# Side-chain swaps in a minibinder for a peptidyl-prolyl isomerase

The target is a peptidyl-prolyl cis-trans isomerase from Geodermatophilaceae.

Target sequence: MGEKPEVPASEEPAPDELVVEDVVVGDGAEAVEGTTAEVKYVGAFYETGEEFDSSWNQGEDYTIPVPLGQGRVIPGFEQGIEGMQVGGRRVVTIPSDLGYGPSGQGPIPGDATLVFVIDLVEVVG

Starting binder sequence: NVFYYYHHSDNILFRLLFRVFEALEEVIRAFENGEISREEYKEELERLYNRLKSLYILFEPESEEEREFMQELFERIKELLARQ

The two are predicted to dock like this:
């Protein structure tokens, strides 16, 4: 899990529900409600694969702490992390209902379907 | 005072924003003391700006205080970059 993933474009219809796909199933601690997941990620638009955000631009050792069960990040991101084990990588496709909705956020337009590729680096708590 | 509040807050976004603030102060100090070049200074400012953008994308500010702190950091870094 030491390399930044790339997200391909897709011509398939955007899903209406959260889609979670394990690329690598980790063998370490499990990310559960009440813990904090330390993650690396790439966020991209579903249709184009164009990256809108990445933790990887901060360096290989940088992780983002995500407290689980507190509603501090979009629901799809939190739900996609729950159940991961340390060392795992998931591709999480988030319909706008579980993302930023009709309003969007910063570079993310309204009604966007998002893809996050998430590495679970550590579980704290 | 604001320093005590942000440093000891249970609010994850405040804590992460405070870490950006601390990193920014260190980068400024390093540049002013001649420890890093102007090119390195600009690169570090851009990296912190990108980190702040990521926090804005991932974490939804829930209070006016969160939004104000985040905005203050954005504005300060933008101003410093504009001078380079």
């Amino acid at each position: 899990m030491g390399e930044k993933p790339e997200v391909p474009a897709s011509e398939e219809p955007a899903p209406d529900e959260l889609v979670v796909e394990d690329v690598v199933v980790g063998d370490g601690a499990e990310a559960v409600e009440g813990t904090t997941a330390e993650v690396k990620y790439v966020g991209a638009f579903y249709e184009t694969g164009e990256e809108f955000d990445s933790s990887w631009n901060q360096g290989e050792d940088y992780t983002i702490p995500v407290p689980l069960g507190q509603g501090r990040v979009i629901p799809g991101f939190e739900q996609g992390i729950e159940g991961m084990q340390v060392g795992g990588r998931r591709v999480v496709t988030i319909p706008s209902d579980l993302g930023y909705g009709p309003s969007g956020q910063g570079p993310i337009p309204g009604d966007a379907t998002l893809v996050f590729v998430i590495d679970l680096v550590e579980v704290v708590g | 005072n604001v320093f005590y509040y942000y440093h000891h807050s249970d609010n994850i976004l405040f804590r992460l924003l405070f870490r950006v603030f601390e990193a920014l102060e260190e980068v400024i100090r390093a540049f002013e003391n001649g420890e890093i070049s102007r090119e390195e200074y600009k690169e570090e400012l851009e990296r912190l700006y990108n980190r702040l953008k990521s926090l804005y994308i991932l974490f939804e500010p829930e209070s006016e205080e969160e939004r104000e702190f985040m905005q203050e950091l954005f504005e300060r870094i933008k101003e410093l970059l504009a001078r380079q």

All structures and binding outcomes described here are computed predictions, not measurements.

(1) S54N, in helix 3 of the binder, is computed to be neutral relative to the starting design. The serine hydrogen-bonds to target D53, whereas the longer asparagine bonds to target N57 and the backbone of target S54. Binder R47 also stops resting against target Q58. One set of polar contacts appears to replace another of similar value, and the starting design remains the parent.

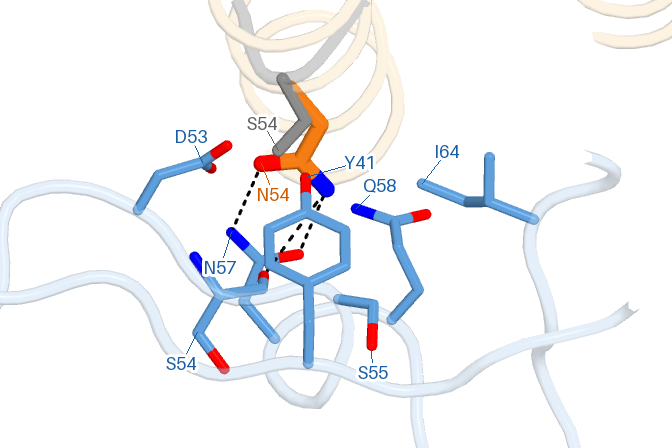
Binder swap S54N near target D53, S54 and N57, with the old side chain in gray, the new one in orange and target residues in blue. Only one of the repeated predictions is pictured each time, with dashes for its possible hydrogen bonds; a bond that most other predictions lack is treated as absent in the text.

(2) L58W, also in helix 3, leaves predicted binding about the same. Leucine lies against target Y41, I64 and F77. Tryptophan keeps these neighbors, reaches target V66, I81 and F116, and hydrogen-bonds to Y41. This hydrophobic pocket seems to have room for a large ring, but the added contacts bring no clear gain, so leucine stays.

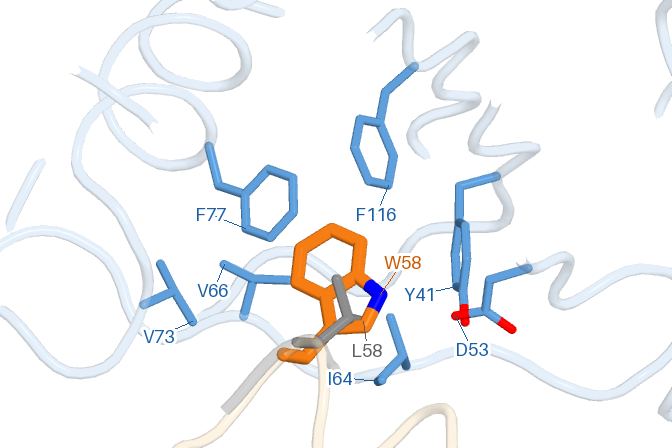
L58W among target Y41, I64, V66, F77 and F116.

(3) The swap E60I, in the loop after helix 3, is computed to be favorable. Glutamate only grazes target R72. Isoleucine sits against target R72 and V73, and its main chain hydrogen-bonds to R72, including a backbone-to-backbone link. Binder L58 gains a similar link to target I74 while losing touch with I64, and binder S54 gains a bond to target Y41. A branched, nonpolar residue plausibly settles the loop where the two backbones can pair. This variant becomes the parent.

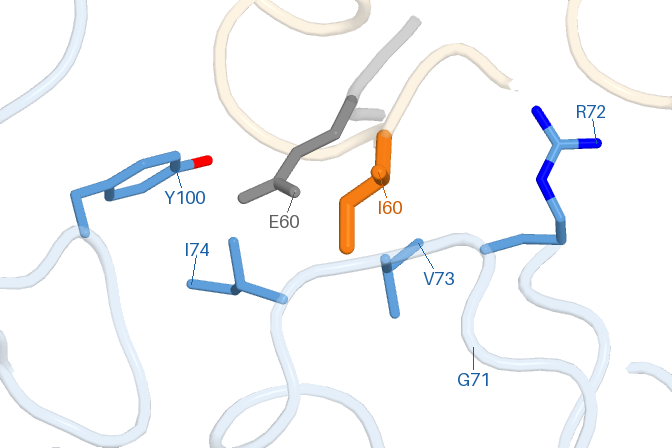
E60I beside target R72, V73 and I74.

(4) At the same loop position, I60F is computed to be unfavorable. Phenylalanine retains the isoleucine's contacts and extends to target I74 and Y100. However, binder L58 loses its backbone bond to target I74, binder S54 its bond to target Y41, and binder I12 its contact with target R72. The ring may win its extra contacts by displacing its neighbors, and isoleucine is kept.

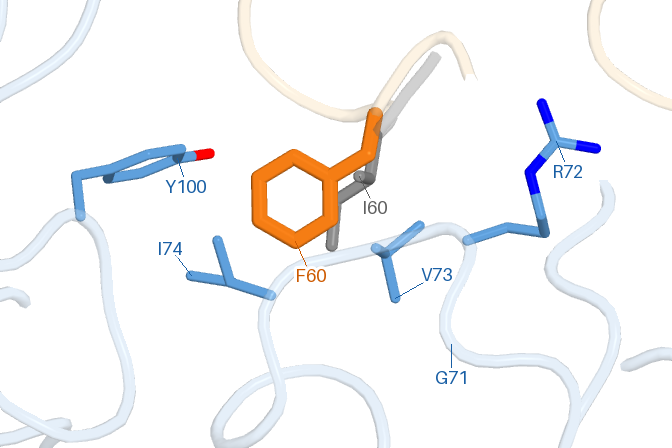
I60F with target R72, V73, I74 and Y100.

(5) L58F in helix 3 is computed to be strongly unfavorable. The parent's leucine touches target Y41, F77 and F116 and pairs with the backbone of target I74. Phenylalanine adds target I64, V66 and V73 but gives up F116 and the backbone bond. Size alone is a doubtful explanation, since tryptophan is tolerated in the earlier parent. A rigid ring may instead fit poorly with the backbone pairing that accompanies E60I. The swap is dropped.

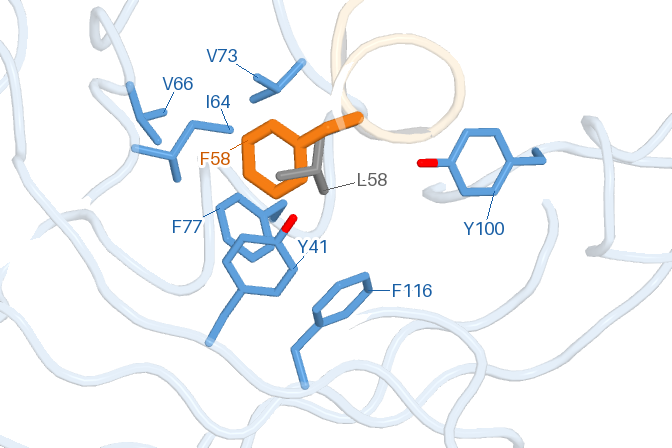
L58F among target Y41, I64, V66, V73, F77 and F116.

(6) The charge reversal E62K, in the same loop as binder I60, makes no appreciable computed difference. Glutamate forms a salt bridge with target R72. Lysine still lies along that arginine, now bringing like charges together, and hydrogen-bonds to the backbone of target Q70. The new bond may offset the repulsion, or the salt bridge may be worth little. The bond from binder S54 to target Y41 also disappears without evident cost. The parent is unchanged.

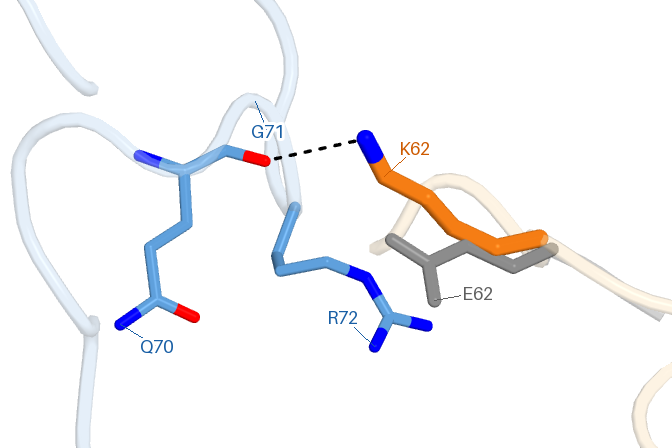
E62K next to target Q70, G71 and R72.

(7) R47Q, earlier in helix 3, is computed to be unfavorable. The arginine's backbone hydrogen-bonds to target Q58, which glutamine scarcely reaches. Binder S54 trades target Y41 for Q58, and binder L58 trades target F116 for V73, suggesting a small shift of the helix. Arginine is retained.

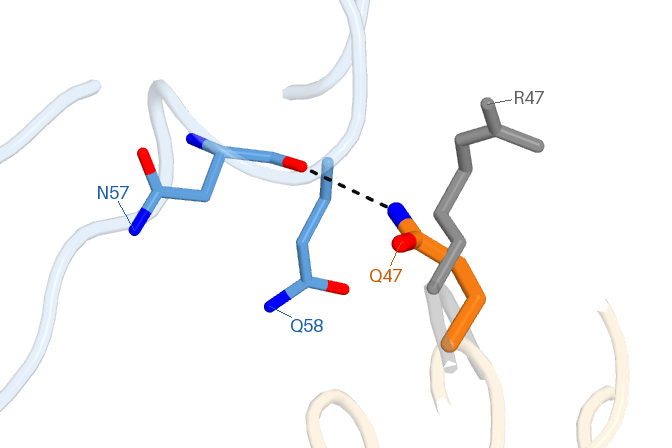
R47Q near target N57 and Q58.

(8) An aromatic replacement at this site, R47Y, is also computed to be unfavorable. Tyrosine preserves the backbone bond to target Q58. The only loss is the bond between binder S54 and target Y41, which appears dispensable in variant 6, so the contacts do not explain the result. The parent stands.

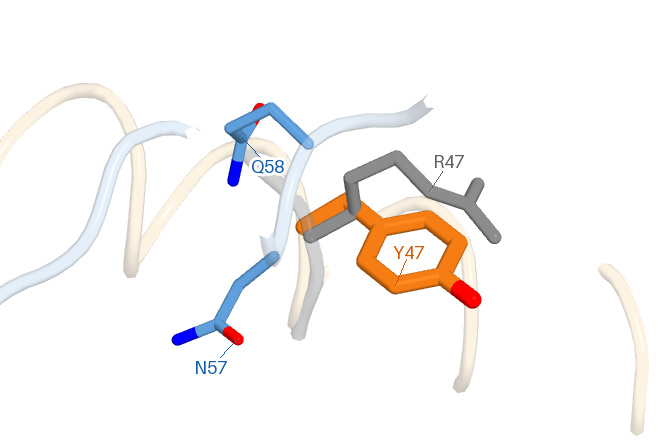
R47Y alongside target N57 and Q58.

(9) With R47T, the computed effect is again unfavorable. Threonine loses the backbone bond to target Q58 and has no lasting contact with the target. Binder R51 moves its hydrogen bond to the backbone of Q58, and binder S54 gains a bond to that residue too. Threonine suits helices poorly, but what the swaps here share is the removal of a long, positive side chain. The variant is set aside.

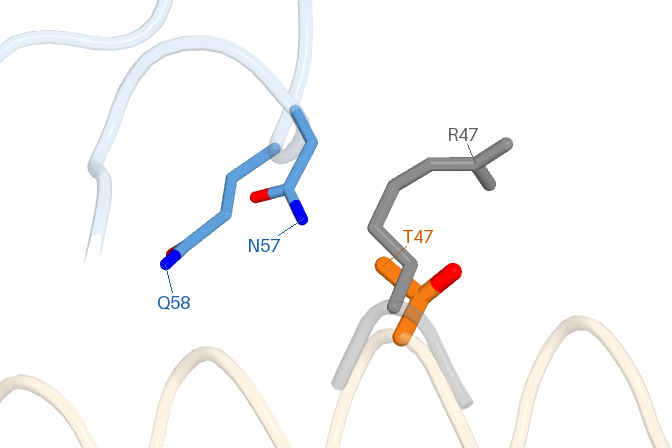
R47T with target N57 and Q58.

(10) F18Y, in helix 2, is computed to be neutral. Neither ring makes a persistent contact with the target, so the added hydroxyl presumably has no partner there. Phenylalanine stays.

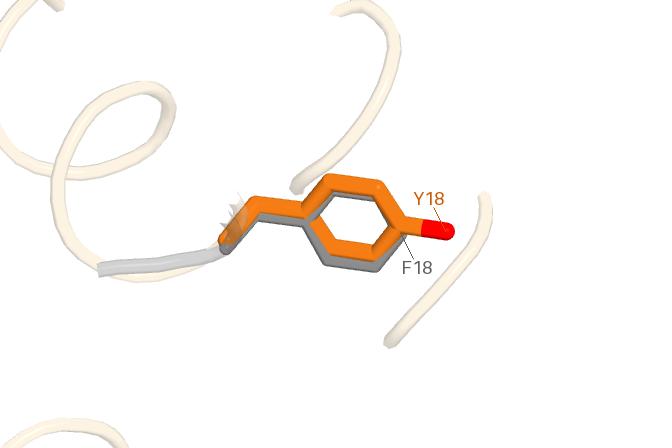
F18Y, with no target residue near enough to draw.

(11) Predicted binding is essentially unchanged by R51L in helix 3. Arginine hydrogen-bonds to target Q58 and leans on Q58 and Y62. Leucine keeps the packing without the bond, while binder F59 loses contact with target R72. The aliphatic part of the side chain may be all this position needs. The parent keeps R51.

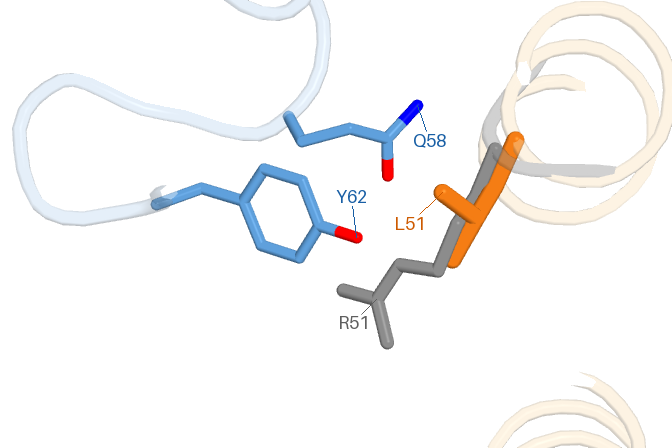
R51L beside target Q58 and Y62.

(12) R47N, in the same helix, is computed to be unfavorable. Asparagine keeps the backbone bond to target Q58, so that bond is not sufficient. As with glutamine, binder S54 releases target Y41 and binder L58 moves from target F116 to V73. One inference that fits all four replacements is that arginine's positive charge complements this acidic target, even without a direct salt bridge. R47 is carried forward.

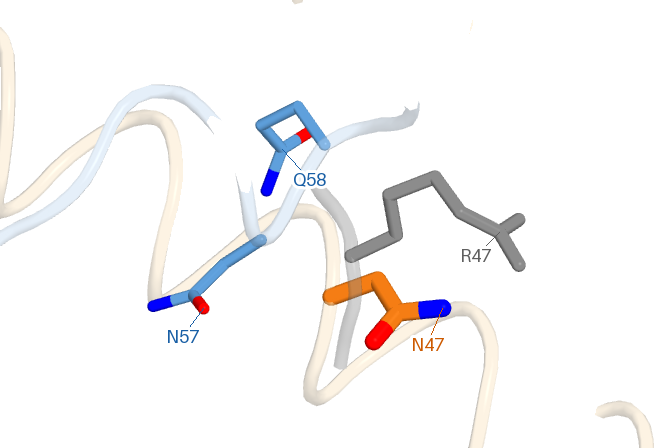
R47N close to target N57 and Q58.

(13) Together, the helix 3 swaps S54N and I57L are computed to be favorable. Serine bonds to target Y41 and D53, whereas asparagine keeps D53, bonds to the backbone of target S54 and touches target I64. Leucine exchanges the isoleucine's contact with target F52 for Q105, preserving the packing against target D53 and P107 and its own backbone's bond to target Y100. Binder Y56 gains a bond to the backbone of target G106, and binder L58 regains target I64. The pair may seat the end of the helix more snugly. S54N alone is neutral in an earlier parent and I57L is not tested alone, so neither can take sole credit. This variant becomes the parent.

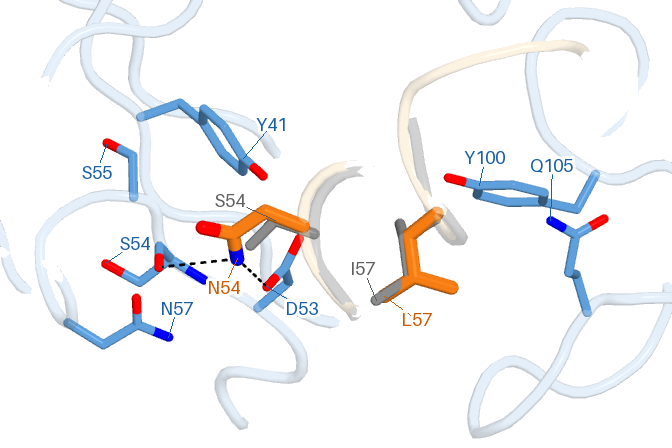
Binder swaps S54N and I57L among target Y41, D53, S54, Y100 and Q105.

(14) Combining Y4S in helix 1 with L16T in helix 2 is computed to be unfavorable. Position 4 has no stable target contact before or after. Leucine 16 rests on target P65, which the smaller, polar threonine only brushes. Binder R47 and Y56 lose bonds to target Q58 and G106, respectively, and binder N50 leaves target N57, although binder F59 gains target P67. Poorer coverage of P65 or a disturbed binder fold could be responsible, and the two swaps cannot be separated. Neither is kept.

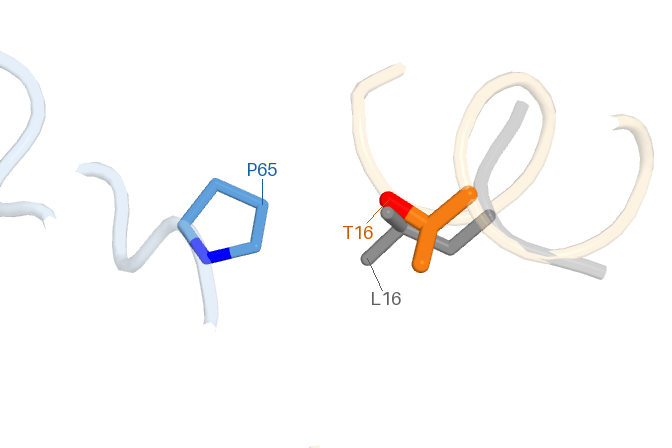
L16T next to target P65.

(15) E75A, in helix 4, has no clear computed effect. Neither side chain engages the target steadily, and binder Y56 loses its bond to the backbone of target G106 without apparent penalty. The parent is retained.

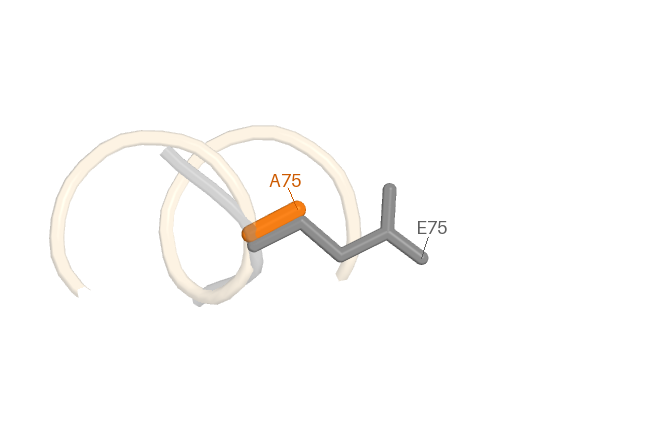
E75A, with no target residue within drawing range.

(16) The helix 3 pair N50G and R51K is computed to be neutral. Glycine gives up the asparagine's contact with target N57 and only skims target Q58. Lysine, like leucine in variant 11, lies against target Q58 and Y62 without the arginine's hydrogen bond. Binder R47 also loses its bonds to Q58, which supports the idea that its value lies elsewhere. Neither swap is adopted.

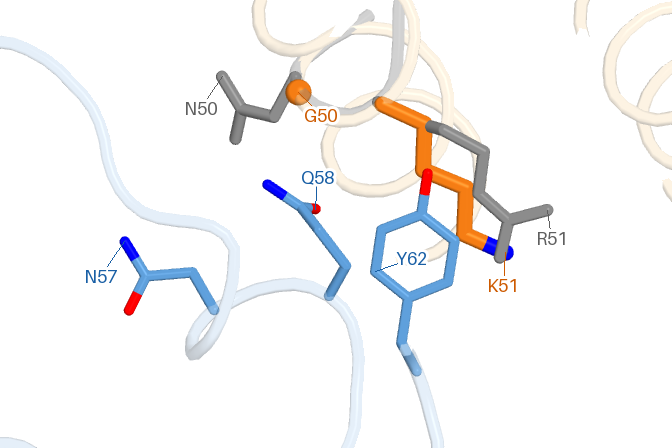
N50G and R51K near target N57, Q58 and Y62.

The best design overall is variant 13, which carries S54N, I57L and E60I. It is computed to be far more favorable than the starting design, and its interface is predicted with confidence.

Final binder sequence: NVFYYYHHSDNILFRLLFRVFEALEEVIRAFENGEISREEYKEELERLYNRLKNLYLLFIPESEEEREFMQELFERIKELLARQ

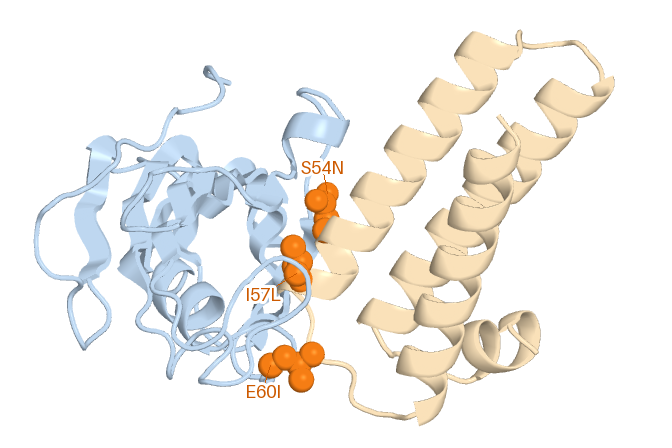
The final complex, with the target in pale blue, the binder in pale orange and side chains that differ from the start as orange spheres.

For this target, the predictions favor an interface built on the end of helix 3 and the following loop. Binder L58 occupies the pocket lined by target Y41, I64, V73 and F77, while binder F59 and I60 cover target R72 and V73. Aliphatic side chains at 58 and 60 go with backbone pairing to the target. Phenylalanine at either site is best avoided, even though it touches more residues. Asparagine at 54 and leucine at 57 are favored as a pair.

At the edges of the interface, the predictions favor arginine at binder position 47 over every uncharged replacement tried and, less certainly, leucine at 16 against target P65. Position 51 accepts other side chains with a substantial aliphatic portion, and position 62 tolerates either charge. The swaps at 18 and 75, away from the target, offer no predicted gain.